# Side-chain replacements in a minibinder against a Spirochaetia PBP domain-containing protein

Target sequence: MLLAALFLLSACKTEPANQGFCGIIPKRLEAAMSYGTSLYLGSMPDQEFLREDQGRSLRQIPPLEVREDPMAVQAVTRGRCAFSIFEESFASEQKELQGLKSAQLLYGYPDSVVFRMYVNPAALRGEEARTRTLDFLDTLWSDEFQSKLEFYGLKPVPEGLRTQVRNDLPGFLTTASESE

Starting binder, 74 residues: MEIIGQDIDKELLEKIKPKIKEKVKEYLKENGLSIEDEDLVSIVYLPKKNIVFVSFRPGKNYINTLGFFLEDLL

Modelled complex:
Amino acid sequence: MLLAALFLLSACKTEPANQGFCGIIPKRLEAAMSYGTSLYLGSMPDQEFLREDQGRSLRQIPPLEVREDPMAVQAVTRGRCAFSIFEESFASEQKELQGLKSAQLLYGYPDSVVFRMYVNPAALRGEEARTRTLDFLDTLWSDEFQSKLEFYGLKPVPEGLRTQVRNDLPGFLTTASESE
Amino acid sequence: MEIIGQDIDKELLEKIKPKIKEKVKEYLKENGLSIEDEDLVSIVYLPKKNIVFVSFRPGKNYINTLGFFLEDLL
Repeated sequence: MLLAALFLLSACKTEPANQGFCGIIPKRLEAAMSYGTSLYLGSMPDQEFLREDQGRSLRQIPPLEVREDPMAVQAVTRGRCAFSIFEESFASEQKELQGLKSAQLLYGYPDSVVFRMYVNPAALRGEEARTRTLDFLDTLWSDEFQSKLEFYGLKPVPEGLRTQVRNDLPGFLTTASESE
Repeated sequence: MEIIGQDIDKELLEKIKPKIKEKVKEYLKENGLSIEDEDLVSIVYLPKKNIVFVSFRPGKNYINTLGFFLEDLL
């Protein structure tokens, strides 16, 4: 009976190593988010880990789960992962998401479907995870990321919105943990 | 498989693809996993840093990303 708890801990070892720095994304965004991950990694000052220990580099990469089902909502609302992206129409039906800080990230093209990022700072365990999450999310509203979205069949959000979100992001990752 | 090389010319991309596949297989080897072409999500070249990133999803819901210096793929 208690062996099940030990197996659950073993199955979650990678998530504890990430300290909540992980996310949930829809399949439609997997290529664009892979580009965003690459921009984030490429901005890091120390690149020597790319040659020495690829396993260590994975600890600095947020695991991105490709899921769109209602059970995926619990991954962010229950604090396993610090962020998630959902279509806004789907997310509006999920009561548990309405208490989280959020912002529009990008739109679909040509359908103009809104993809919204939700953030749960309660998932983050430690300043390193918080700092990495902030840097990763900030990359997603950068001009470098947003200007390439059309290559992926997507559209950027307006420049003014990008600026506002980037200014707000530190607050997304700090204040919401106190309102649990 | 969708291979997206925004800042990489086509000739260079074709030259490095076989080495990328070899490196990813080597990485997964310790876990008894293999990779199929449809599991490759994207290839991104950052010319200023001369780094190539590859993202892949080997039958799981998670995207994995590895980085290589371009010189190690030639």

The site comprised a helical face of the target, including E30, S34, Y35, S38, L50, R51 and Y152, and a strand running from L64 to V66. The binder met it mainly through its own strands and loops. All structures and binding effects here are predictions and may be mistaken.

Each candidate carried replacements in the binder and was compared with the reference, the best design up to that point.

## F53Y and S55Q

The calculation strongly disfavored F53Y with S55Q. Binder F53 had packed against target S38, L41 and G42; tyrosine lost G42 and hydrogen-bonded to target Q47. Binder Q55 added hydrogen bonds to target S34 and S38. The new polar contacts may not have repaid the disturbed packing.

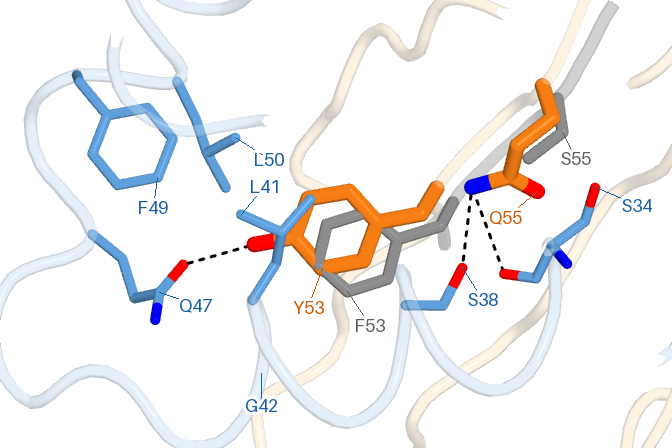
F53Y and S55Q near target S34, S38, L41 and Q47, with old side chains gray, new ones orange and target residues blue. These views use one predicted model apiece and draw its polar contacts as dashes; the discussion ignores those that don't recur across predictions.

## N61G and F68Y

N61G with F68Y was computed to be favorable and became the reference. The binder's loop lost its backbone hydrogen bond from position 61 to target V66, while Y68, unlike the phenylalanine, grazed target L50 and Q54. Binder R57 gained packing against target E30. These small shifts did not clearly explain the gain.

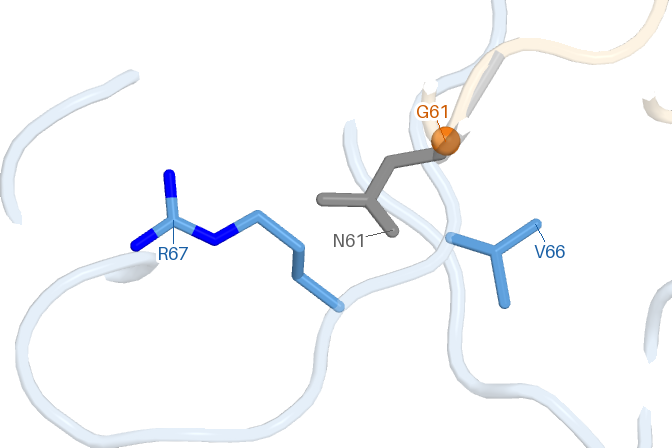
N61G beside target V66 and R67.

## I51S, R57W and T65Y

Together, I51S, R57W and T65Y were strongly disfavored. Serine abandoned the isoleucine's packing on target Q47 and L50, and tryptophan gave up the arginine's salt bridge to target E30. Either loss could have outweighed the new hydrogen bond from binder Y65 to target T37.

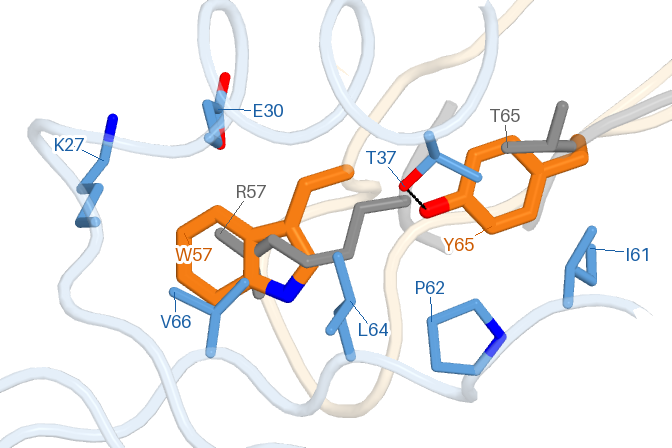
T65Y and R57W among target K27, E30, T37 and I61.

## Y27N, I63Y and L66I

The combination of Y27N, I63Y and L66I was computed to be highly unfavorable, and no reliable binding pose emerged. Binder Y27 and L66 had made little or no contact, whereas I63 had packed on target E30, L64 and V66 and shared a backbone hydrogen bond with L64. Tyrosine may have crowded this strand pairing, though it was not tested alone.

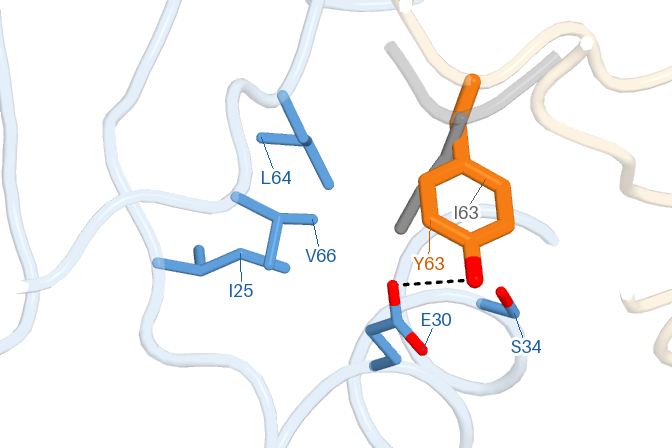
I63Y near target E30, L64 and V66.

## S42L

The calculation favored S42L, which was carried forward. Serine had only brushed target S34; leucine packed against S34, Y35 and Y152, and binder Q6 also gained contact with target Y35. The larger, nonpolar side chain probably filled spare room beside the aromatic rings.

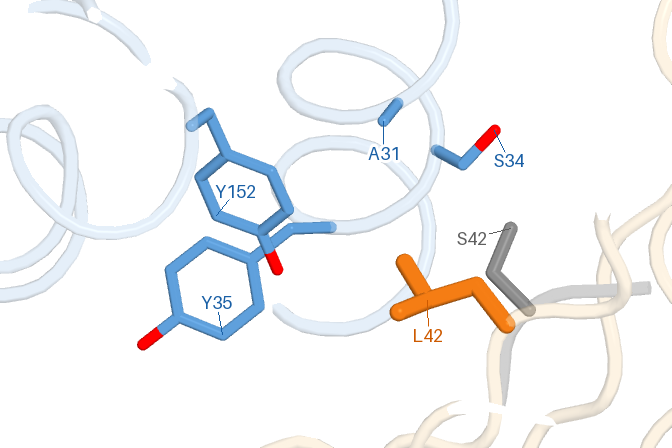
S42L against target S34, Y35 and Y152.

## F53L, R57I and F69R

A candidate bearing F53L, R57I and F69R was heavily disfavored. Leucine kept only target S38 from the phenylalanine's contacts, and isoleucine could not form the salt bridge to target E30. Binder F69 had packed on target Q47, L50 and R51, but arginine merely skimmed L50. Any of these losses could have contributed.

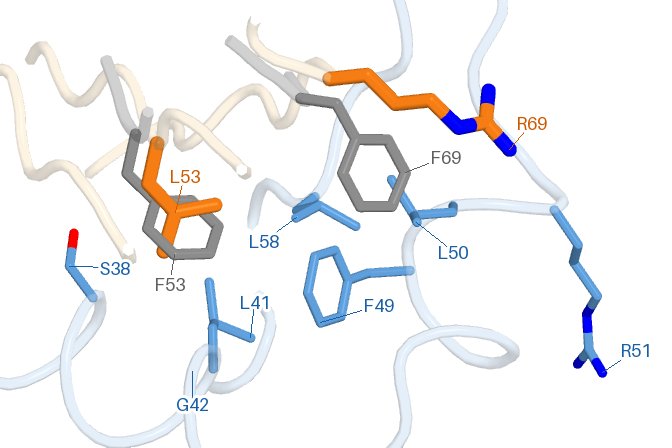
F53L and F69R near target S38, L41, L50 and R51.

## E30S, L66A and F69W

The calculation was essentially indifferent to E30S, L66A and F69W, so the reference stood. Serine lost the glutamate's faint contact with target R56, and position 66 shifted its packing from target G55 to L58. Binder W69 still covered target L50, suggesting that another aromatic ring could serve there.

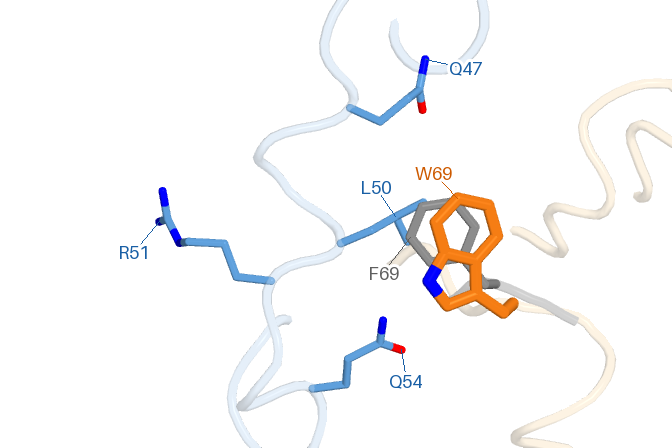
F69W beside target Q47, L50 and R51.

## L66R

On its own, L66R was computed to be unfavorable. Leucine had packed on target G55, whereas arginine lay loosely along target D53, Q54, G55 and L58. It formed no salt bridge with D53, so its charge apparently found little compensation.

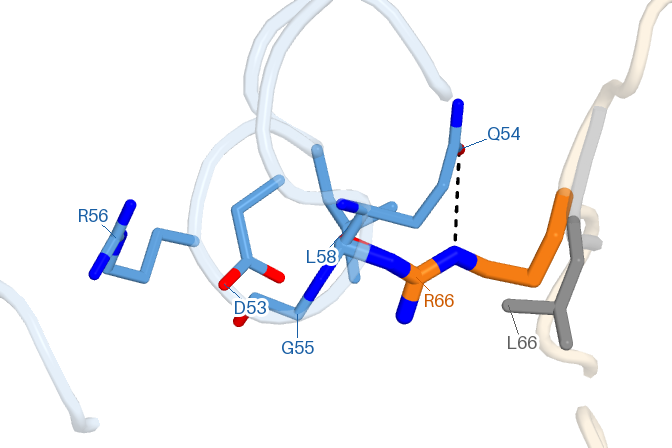
L66R along the target segment from D53 to L58.

## I51V and Y68L

I51V with Y68L was disfavored. Valine, one carbon shorter than isoleucine, held target L50 but no longer reached Q47. Leucine lost the tyrosine's light contact with target L50 and G55, and binder L66 also left G55. Thinner packing over this patch was a plausible cause.

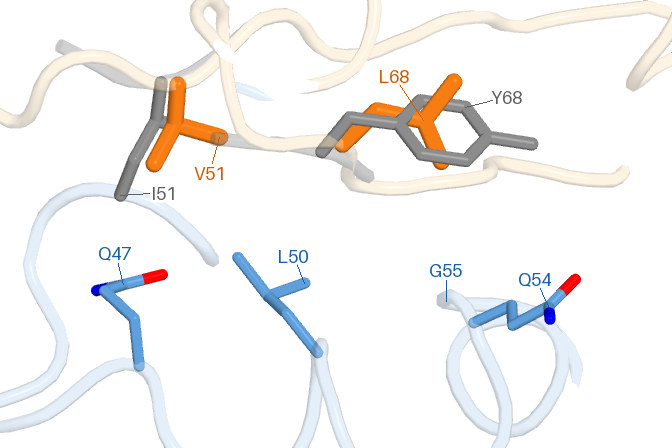
I51V and Y68L near target Q47, L50 and G55.

## K21L and E30K

K21L and E30K were computed to be about neutral and were not retained. Binder position 21 made no lasting target contact with either side chain. Binder K30 formed a salt bridge to target D53, where glutamate had only grazed target R56, yet the candidate gained no clear advantage.

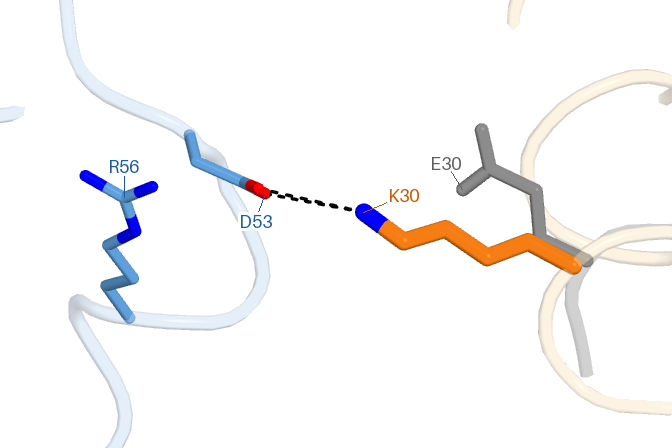
E30K near target D53 and R56.

## R57F

The calculation disfavored the single replacement R57F. Phenylalanine packed on target E30 and A31 but lost the E30 salt bridge and contact with target V66, while binder L42 slipped off target S34 and Y35. Pairing with the glutamate seemed to matter more than escaping the like charge of nearby target K27.

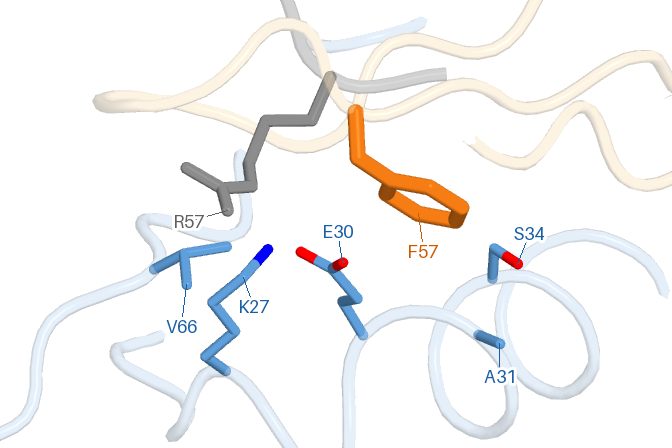
R57F among target K27, E30, A31 and V66.

## L13F, G61W and Y62R

L13F, G61W and Y62R were jointly favored, giving a new reference. Tryptophan packed on target E65 and R67 and restored the backbone hydrogen bond to V66. Arginine surrendered the tyrosine's packing on target P63, L64 and E65, and binder position 13 stayed off the interface. The tryptophan offered the likeliest explanation, although its effect was not isolated.

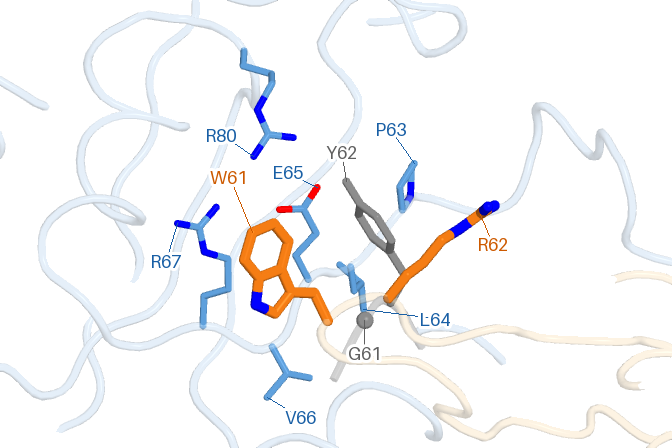
Y62R and G61W along target P63 to R67.

## E71W

E71W was computed to be very unfavorable, leaving no dependable pose. The glutamate had formed a salt bridge with target R51. A bulky, uncharged ring may have been hard to accommodate in this binder loop, but the model could not show why.

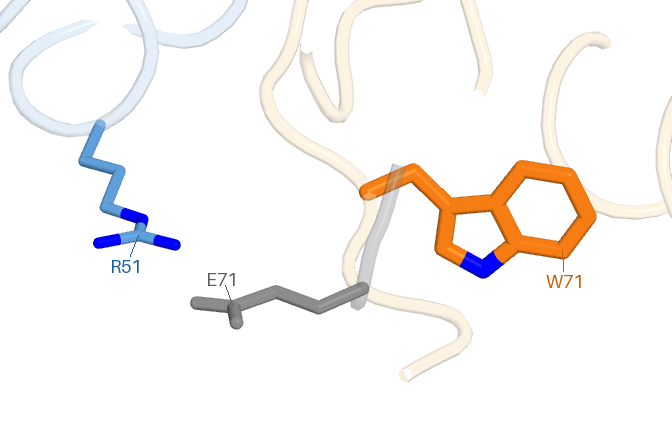
E71W, laid onto the earlier design's pose, beside target R51.

## E71D

E71D was neither favored nor disfavored to any clear degree, and glutamate stayed. The shorter aspartate also lost the salt bridge to target R51. That bridge therefore appeared dispensable, suggesting that tryptophan's penalty had come from its bulk or lack of charge.

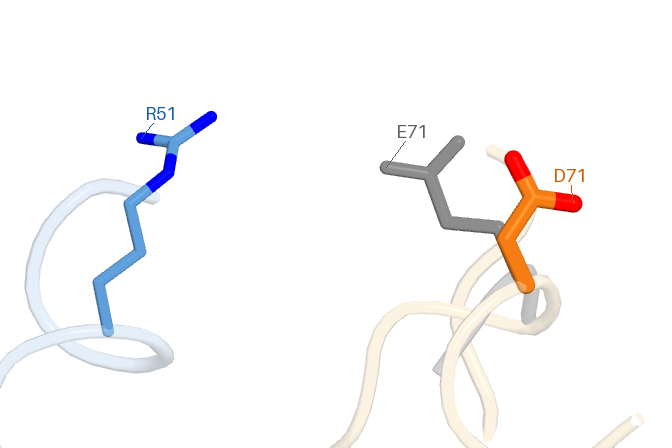
E71D beside target R51.

## F53Y, I63M and E71D

The calculation strongly disfavored F53Y, I63M and E71D together. Tyrosine again lost target G42 while hydrogen-bonding to Q47. Methionine preserved the isoleucine's contacts and added target S34, but binder Q6 lost its hydrogen bond to target Y152, and binder L42 left target Y35. Aspartate, again missing target R51, had been neutral alone, so suspicion fell on the other replacements.

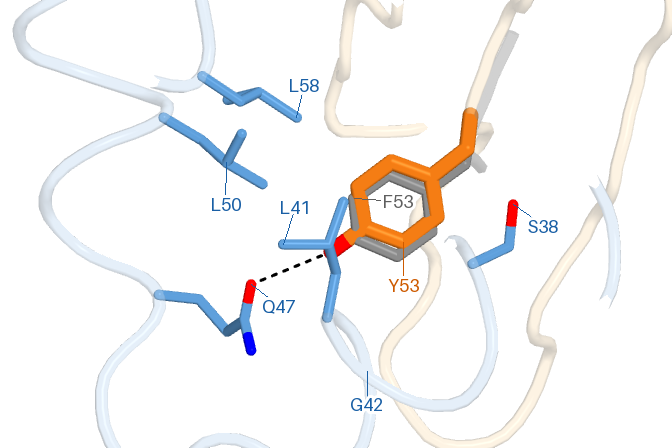
F53Y among target S38, L41, G42 and Q47.

## V44D, R57Y and W61F

V44D, R57Y and W61F proved highly unfavorable in the calculation. Aspartate hydrogen-bonded to target S38 but put a charge against target Y35, where valine had packed; burying charge is usually costly. Tyrosine forfeited the salt bridge to target E30, and phenylalanine kept the backbone bond to target V66 without tryptophan's packing on E65 and R67.

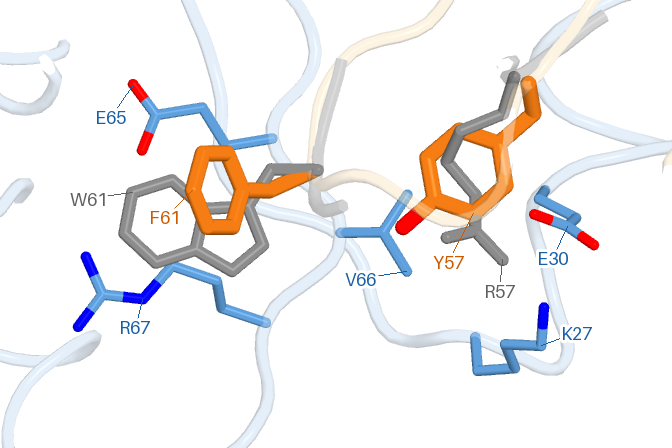
R57Y and W61F near target E30, E65, V66 and R67.

## V44F and R57L

The pair V44F and R57L was disfavored. Phenylalanine added target S34 to valine's contacts, but binder L42 lost target S34 and Y35, perhaps through crowding. Leucine packed on target E30 and V66 without the salt bridge, a loss common to every replacement of binder R57.

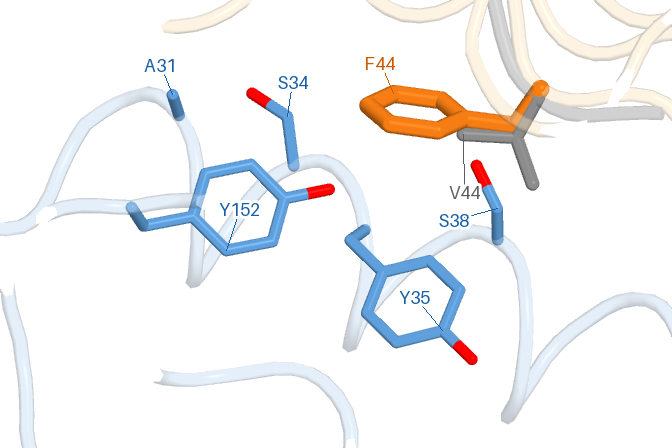
V44F near target S34, Y35 and S38.

## F69Y

F69Y made little computed difference and was not adopted. Tyrosine kept target L50, lost packing on Q47 and R51, and gained a backbone hydrogen bond with target Q54. As with tryptophan, an aromatic ring over L50 seemed sufficient.

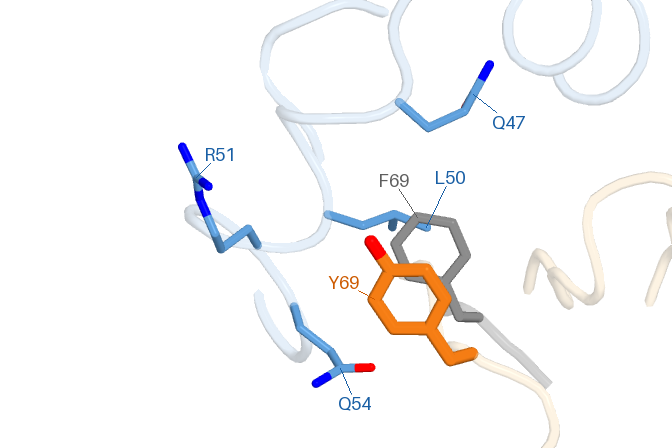
F69Y near target Q47, L50, R51 and Q54.

## The final design and the target's preferences

The best design overall was the reference established by L13F, G61W and Y62R: MEIIGQDIDKELFEKIKPKIKEKVKEYLKENGLSIEDEDLVLIVYLPKKNIVFVSFRPGKWRINTLGYFLEDLL

It differed from the start by L13F, S42L, N61W, Y62R and F68Y. The calculation favored it by a wide margin over the starting binder and modelled its interface with confidence.

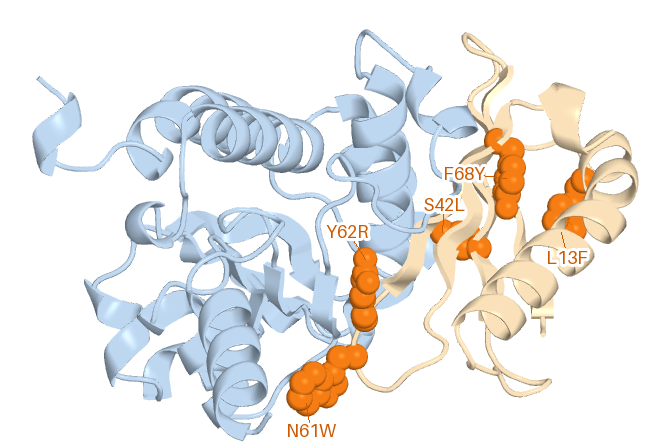
The final complex, with the target pale blue, the binder pale orange and side chains that differ from the start as orange spheres.

The predictions favored nonpolar packing on the target's helices. The clearest case was leucine at binder position 42, against target Y35 and Y152, with binder Q6 and V44 alongside. Binder F53 over target S38, L41 and G42, and an aromatic ring at binder position 69 over target L50, completed this surface together with binder I51. At the target's strand, the favored arrangement had binder I63 and W61 making backbone hydrogen bonds to target L64 and V66, with binder R57 pairing with target E30. Binder E71 and D72 faced target R51, though a small acid at 71 sufficed without a salt bridge.

Single replacements argued against phenylalanine at binder position 57, arginine at 66 and tryptophan at 71. Combined replacements, less conclusively, argued against shrinking I51, altering F53 or I63, putting charge or bulk at 44, and placing arginine at 69. An added hydrogen bond or salt bridge was no assurance of better predicted binding, especially when existing packing was lost.